Side-chain swaps in a minibinder against a DUF982 protein

The target is a DUF982 domain-containing protein from Cereibacter changlensis.

Target sequence: MAESSVGGSMVWSRLDWHTPVFLNLPGAADPEPILAVDEASEFLANRWPAEKTAVYWEAANLCRRCIHGQVGPLEARDALVAAAEEAGIHMAA

Starting binder sequence: SNFTRAEKREVVEELLEVAQKKYKETKKALEAAIKAGSSKAKIKRLARKLKLYKEAAKQFKQMLKEL

Computed backbone of the complex, before any changes:
Amino acid sequence: MAESSVGGSMVWSRLDWHTPVFLNLPGAADPEPILAVDEASEFLANRWPAEKTAVYWEAANLCRRCIHGQVGPLEARDALVAAAEEAGIHMAA
Amino acid sequence: SNFTRAEKREVVEELLEVAQKKYKETKKALEAAIKAGSSKAKIKRLARKLKLYKEAAKQFKQMLKEL
Repeated sequence: MAESSVGGSMVWSRLDWHTPVFLNLPGAADPEPILAVDEASEFLANRWPAEKTAVYWEAANLCRRCIHGQVGPLEARDALVAAAEEAGIHMAA
Repeated sequence: SNFTRAEKREVVEELLEVAQKKYKETKKALEAAIKAGSSKAKIKRLARKLKLYKEAAKQFKQMLKEL
């Protein structure tokens, strides 16, 4: 079950992570905030600017596992960060 | 690589299902937002998400052809 809303009150989804991952795409004016596993999956499919290495595939796999309730959203988040760091697109806070 | 071709295919197949589900959910949300007279900003965000999920499904299908 996943639900989110905007406003003075947030409905937390089990697929959402509370701290965004900010990704710097080449040529983009602003970093891209990724807030949930489904957004991460879309980014990995559509907008990945580097080689699909083993670290990329681990991130994709943990997104898959998180969606199926096998791992928590923070595990998928950490895997996305690791892939983004390898690709040179992670913006550290 | 630590992932076999079969493992990569399984990952992509399941993520494709998610993209297709999110496309359907977003399409329903967009239609509801239009009927409810939601703000133009909300409608624009939903339309953008709809396009992104459609494109993600297309990309995952292409990856399955290559794997």

Every structure and every effect on binding described here is computed, not measured.

The first design makes the swap K8I in helix 1 of the starting binder, where the lysine lies against target W57. The predicted effect on binding is strongly detrimental. The isoleucine variant has no reliable bound structure, so there are no new contacts to read. One possibility is that a flexible lysine can stretch along the tryptophan ring in a way that a stiff, branched side chain cannot. The starting binder remains the parent sequence, meaning the best design so far and the one that receives the next swap.

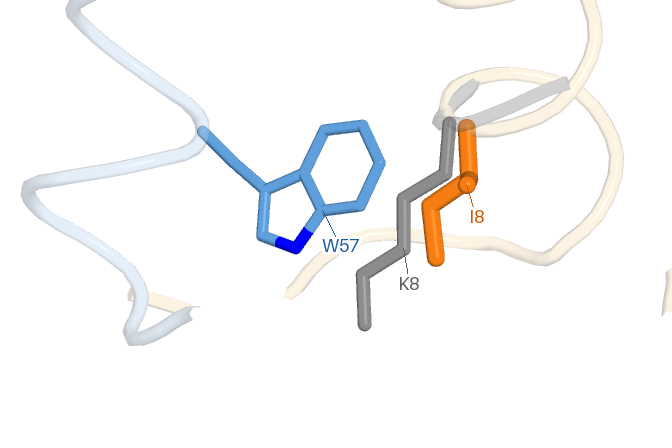
K8I is overlaid on the parent pose, with the old side chain in gray, the new one in orange and target W57 in blue. These views use one predicted model apiece and draw its polar contacts as dashes; the text counts only contacts that most of the models share.

V11Q changes a helix 1 valine that nestles against target A60, N61 and R64. Judged against the parent sequence, the effect is a large reduction in predicted binding. The variant cannot be placed on the target with confidence. Glutamine is longer and more polar than valine, so it may crowd this spot while burying an amide that has no partner. V11 stays.

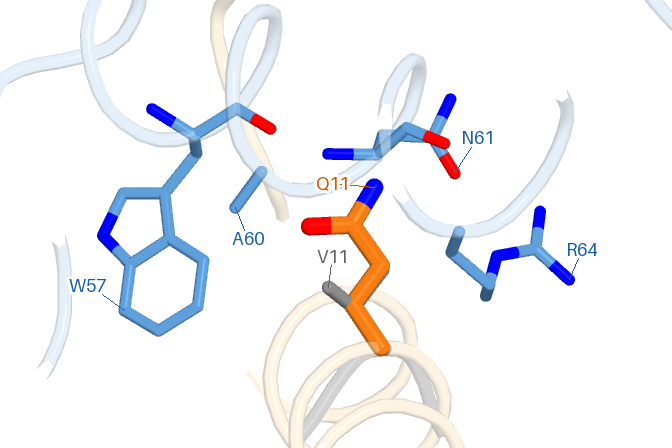
V11Q is overlaid on the parent pose beside target W57, A60, N61 and R64.

Over on helix 2, A56E replaces an alanine that touches target E42 and hydrogen bonds through its backbone to target N46. This one seems to hurt predicted binding badly. No dependable complex emerges, but a likely problem is that a longer, negatively charged side chain lands in a tight space right beside the target's own glutamate. The alanine is kept.

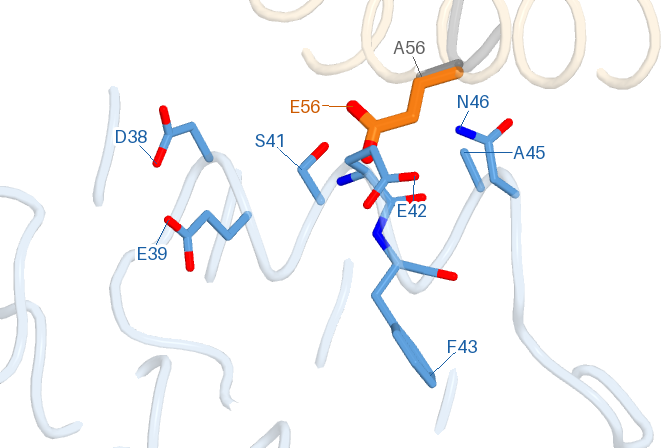
A56E is overlaid on the parent pose among target residues including D38, E39, E42 and N46.

Q59Y puts an aromatic ring in place of the helix 2 glutamine that rests on target A45 and N46. It is a large loss for modelled binding. The binding geometry becomes uncertain, perhaps because the rigid tyrosine ring is too bulky to fit against the target helix. The swap is dropped.

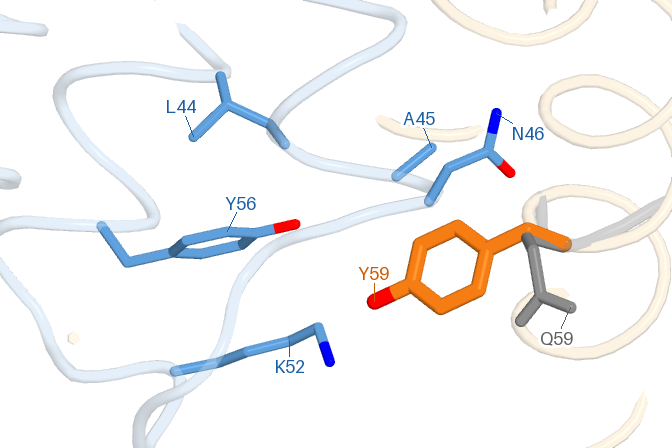
Q59Y is overlaid on the parent pose near target A45, N46, K52 and Y56.

Back on helix 1, L15F changes the leucine that contacts target A60, C63 and R64. In this variant, the binder's hold on the target is predicted to be much weaker. There is no trustworthy pose to inspect. Since both side chains are hydrophobic, the difficulty is probably shape, with a flat ring fitting poorly where a forked leucine sits. The parent sequence keeps L15.

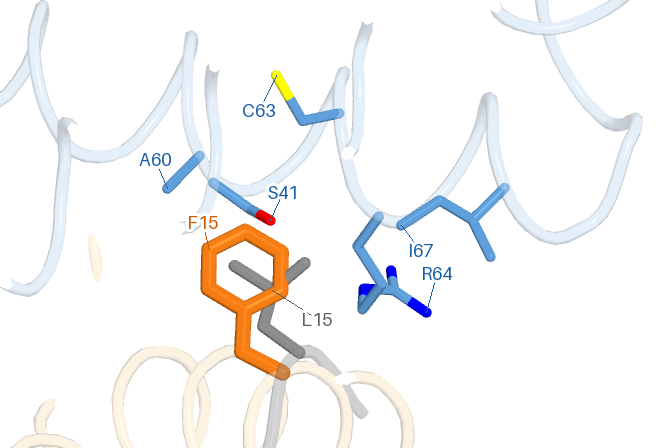
L15F is shown with target S41, A60, C63, R64 and I67.

K8L returns to the binder lysine on target W57, this time with leucine. The computed effect on binding is very unfavorable, and the binder finds no convincing placement. Leucine suits helices and lacks isoleucine's branch next to the backbone, so that branch alone is unlikely to explain the K8I result. Lysine's reach or charge may be what matters, and it stays.

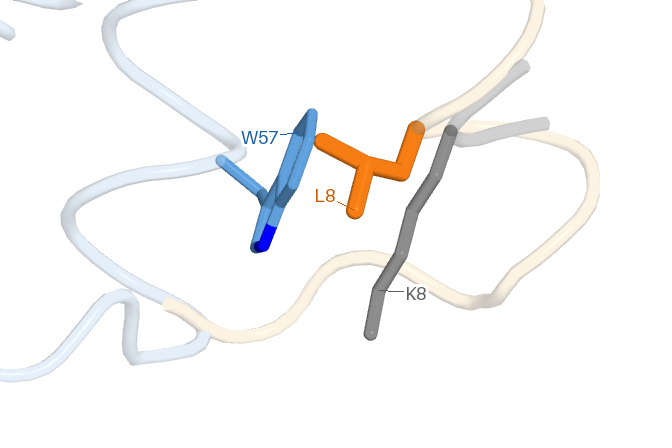
K8L is overlaid on the parent pose next to target W57.

K8Y offers target W57 an aromatic neighbor in place of the same lysine. Relative to the parent sequence, expected binding drops steeply. With the bound arrangement unresolved, there is no evidence that the two rings stack. Tyrosine has considerable reach, which suggests that length alone cannot replace a slim, flexible, charged side chain. K8 is retained.

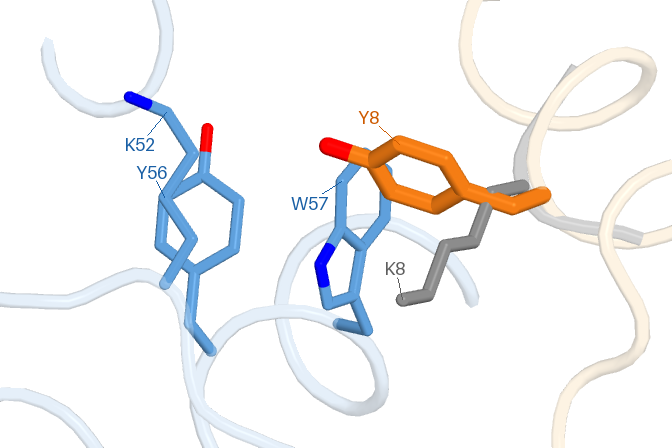
K8Y is overlaid on the parent pose with target K52, Y56 and W57.

L15W puts the largest side chain where the binder's leucine meets target A60, C63 and R64. The swap appears to do serious harm to predicted binding. Here there is a structure to read: the tryptophan lies against target L44, A45, W57 and A60, and the whole binder shifts. Binder E10 gains a salt bridge to target R64, and binder V11 reaches target W57. Meanwhile binder V18 leaves target I67, and binder R48 loses its salt bridge to target E32, though it also escapes the like charge of target R47. The ring seems to make room for itself by displacing the binder, and new contacts need not add up to a better fit. Leucine stays.

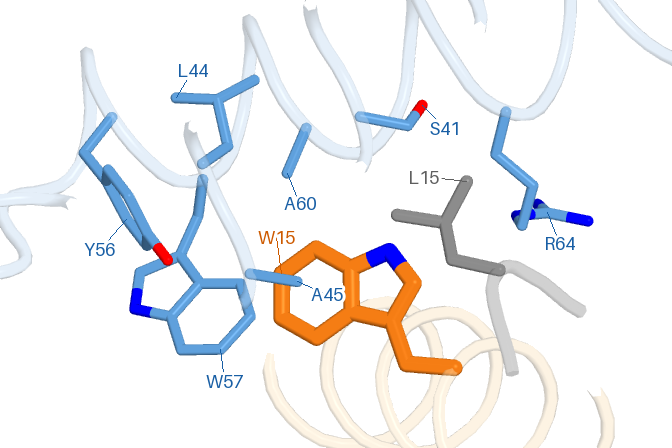
L15W is shown with target residues including L44, A45, W57, A60 and R64.

V12F enlarges another helix 1 residue that leans on target W57. It is a heavy loss for computed binding. No well-defined complex comes out, and the simplest inference is that a phenyl ring overfills the space between the binder helix and the tryptophan. The parent sequence is still the starting binder.

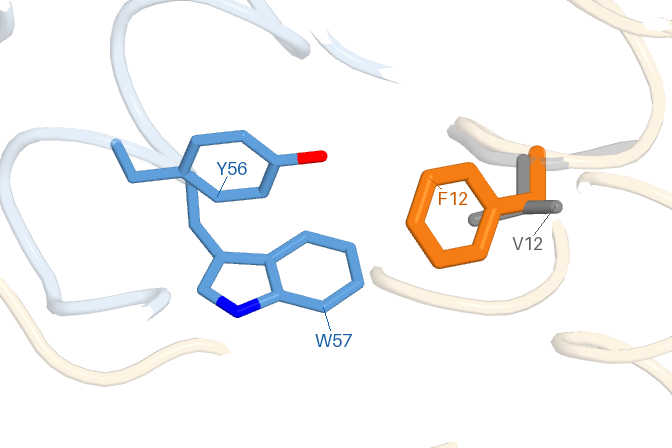
V12F is shown beside target Y56 and W57.

Q59N shortens the helix 2 glutamine on target A45 and N46 by one methylene while keeping its amide. In this variant, the binder's predicted hold on the target is stronger. Asparagine still touches target A45, and it now hydrogen bonds both to that residue's backbone and to target N46. The shorter chain probably presents the amide at a better distance, with less flexibility to give up on binding. A close approach here would also fit the tyrosine result. This design becomes the parent sequence.

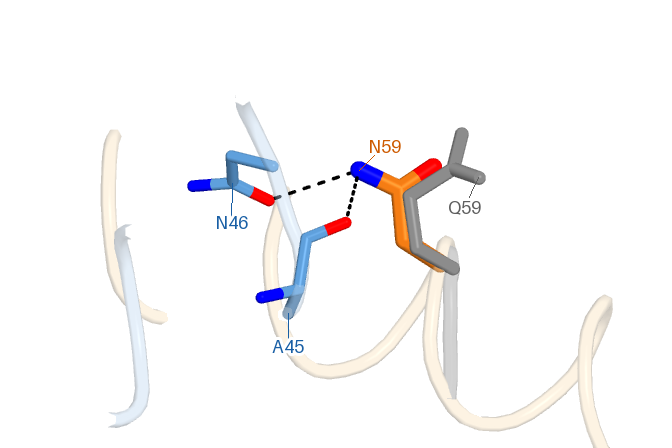
Q59N is shown with target A45 and N46.

L52T changes a helix 2 leucine whose side chain lies on target E42 and whose backbone hydrogen bonds to target N46. The modelled effect on binding is favorable. Threonine keeps both interactions, while elsewhere binder K22 stops packing against target D38, so the contacts do not explain the gain. A small polar residue may simply be a better neighbor for a carboxylate than leucine is. L52T joins Q59N in the parent sequence.

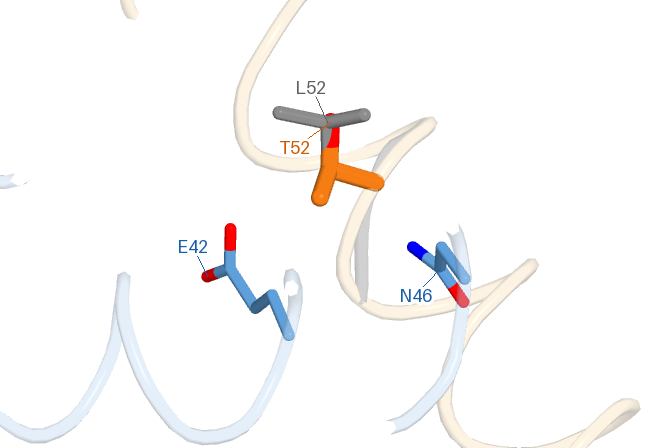
L52T is shown with target E42 and N46.

L15D puts an acid in place of the helix 1 leucine, which in the current parent sequence touches target A60 and R64. Against that parent, the effect is a sharp reduction in predicted binding. A salt bridge to target R64 might look plausible on paper, but no credible bound structure forms. Aspartate probably gives up hydrophobic packing and adds the cost of partly burying a charge. The swap is not kept.

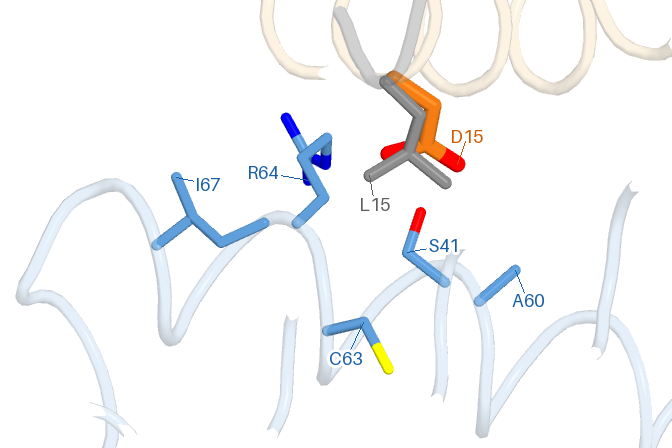
L15D is overlaid on the parent pose near target A60, C63, R64 and I67.

L15V keeps that position aliphatic but shortens the side chain facing target A60 and R64. It seems to hurt computed binding severely, and the binder's placement is again uncertain. Valine may fall short of the target surface, and it is also less comfortable in a helix. Together with the phenylalanine, tryptophan and aspartate designs, this points to a need for leucine's particular size and shape as well as its hydrophobicity. L15 remains.

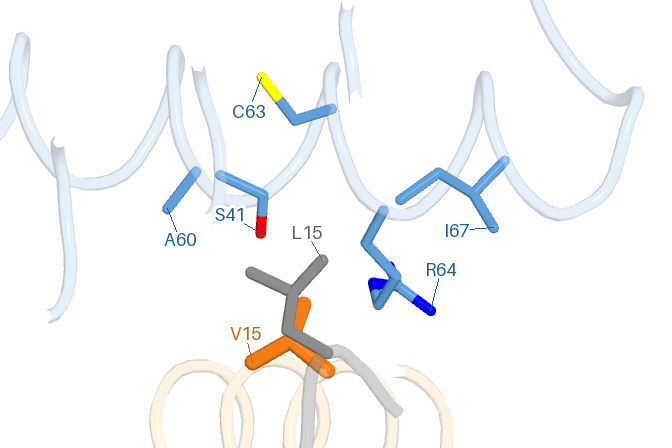
L15V is shown with target S41, A60, C63, R64 and I67.

V12I adds a single carbon to the binder valine on target W57. The swap is roughly binding-neutral in the prediction. Isoleucine keeps the tryptophan contact, while binder L67 loses its own contact with that ring. The position apparently tolerates a slightly larger aliphatic group, unlike phenylalanine, but gains nothing from it. The parent sequence keeps valine.

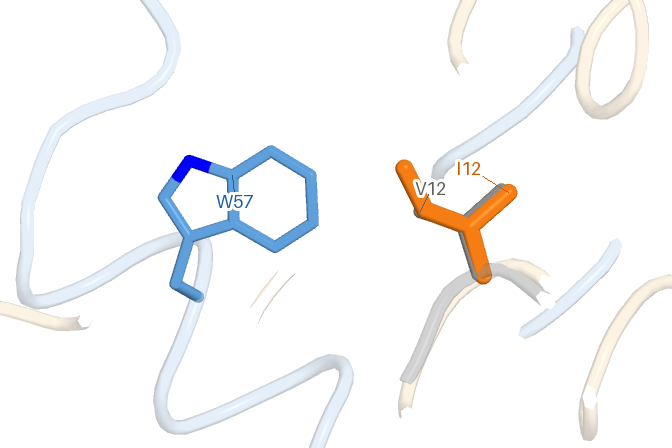
V12I is shown next to target W57.

L67W changes the leucine in the binder's C-terminal loop, which also rests on target W57. The binder's expected hold on the target is much weaker. The new tryptophan still touches target W57, and binder K22 regains its packing against target D38. On helix 2, however, binder E55 no longer packs against target N46, nor binder N59 against target A45. Accommodating the bulky end residue may ease that helix away from its seat. L67 is kept.

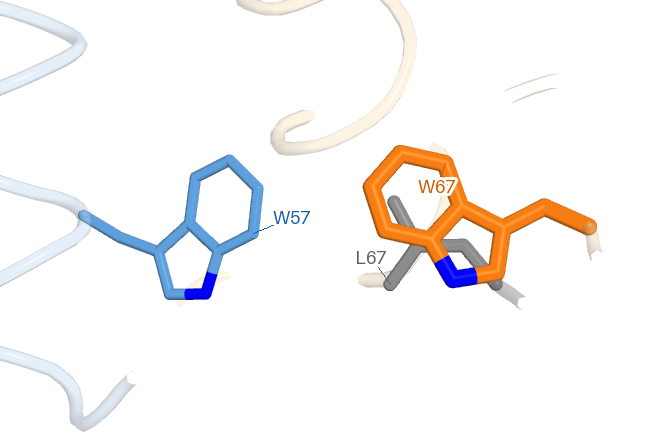
L67W is shown next to target W57.

K8A trims the helix 1 lysine on target W57 down to a methyl group. The effect on predicted binding is strongly detrimental. Alanine still touches the tryptophan, but binder M63 loses contact with it, a modest change that does not fully explain so large a drop. Small, branched and aromatic replacements all fare poorly here, so the likeliest reading is that lysine's long flexible chain, its charge, or both are needed. K8 stays.

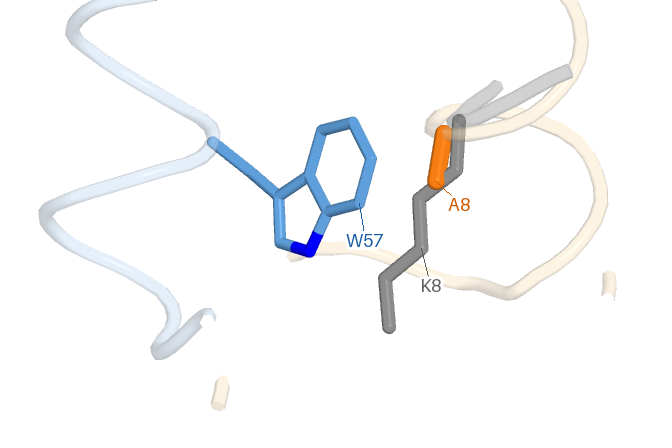
K8A is shown next to target W57.

Y53S removes the ring of a helix 2 tyrosine that hydrogen bonds to target D38 and E42 and also lies against E42. The swap seems to help predicted binding. Serine itself only grazes target E42, but helix 1 picks up contacts: binder L15 meets target C63 again, and binder V18 and K22 both reach target W12. The tyrosine may act as a spacer despite its hydrogen bonds, so that removing it lets the neighboring helix settle closer. Y53S is carried forward.

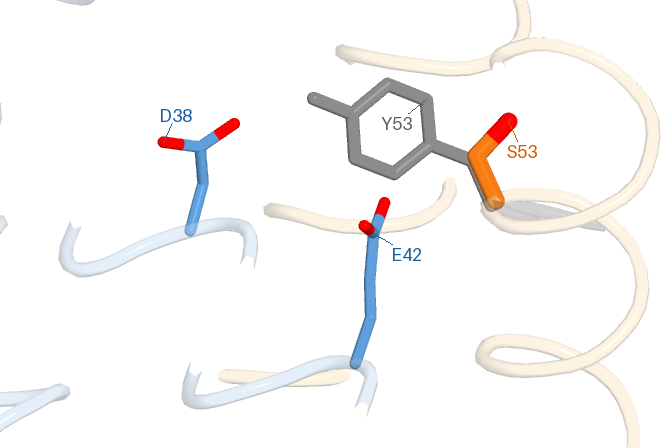
Y53S is shown with target D38 and E42.

The best design overall combines Q59N, L52T and Y53S. Its predicted binding is far better than that of the starting binder, and its interface is modelled with confidence.

Final binder sequence: SNFTRAEKREVVEELLEVAQKKYKETKKALEAAIKAGSSKAKIKRLARKLKTSKEAAKNFKQMLKEL

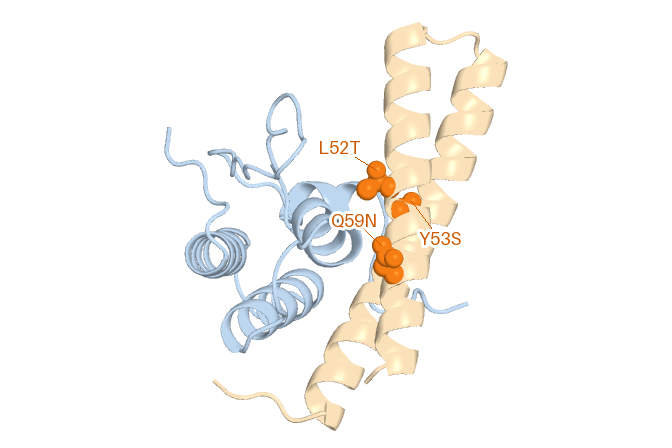
The final complex is shown with the target in pale blue, the binder in pale orange and the side chains from L52T, Y53S and Q59N as orange spheres.

The predictions favor a binder that fits closely around target W57 and the adjoining A60, N61, C63 and R64. On helix 1, that means lysine at position 8, a compact valine at 11, valine or isoleucine at 12, and leucine at 15. Binder F3, M63 and L67 complete the group around the tryptophan, with leucine preferred over tryptophan at 67. The final model also has binder V18 on target W12 and I67, and salt bridges from binder E14 to target R64 and from binder K22 to target D38 and E42. No swap tests F3, E14, V18, K22 or M63, so their importance rests on the modelled contacts alone.

On helix 2, which faces target E42, A45 and N46, the predictions favor short side chains: threonine at binder position 52, serine at 53, alanine at 56 and a hydrogen-bonding asparagine at 59. They argue against aromatic rings at binder positions 8, 12, 15, 59 and 67, acids at 15 and 56, and glutamine at 11. Trimming has its limits too, since shortening K8 or L15 is predicted to be costly. The favored combination keeps the snug packing of helix 1 and makes the face of helix 2 smaller, with polar groups within reach of their partners.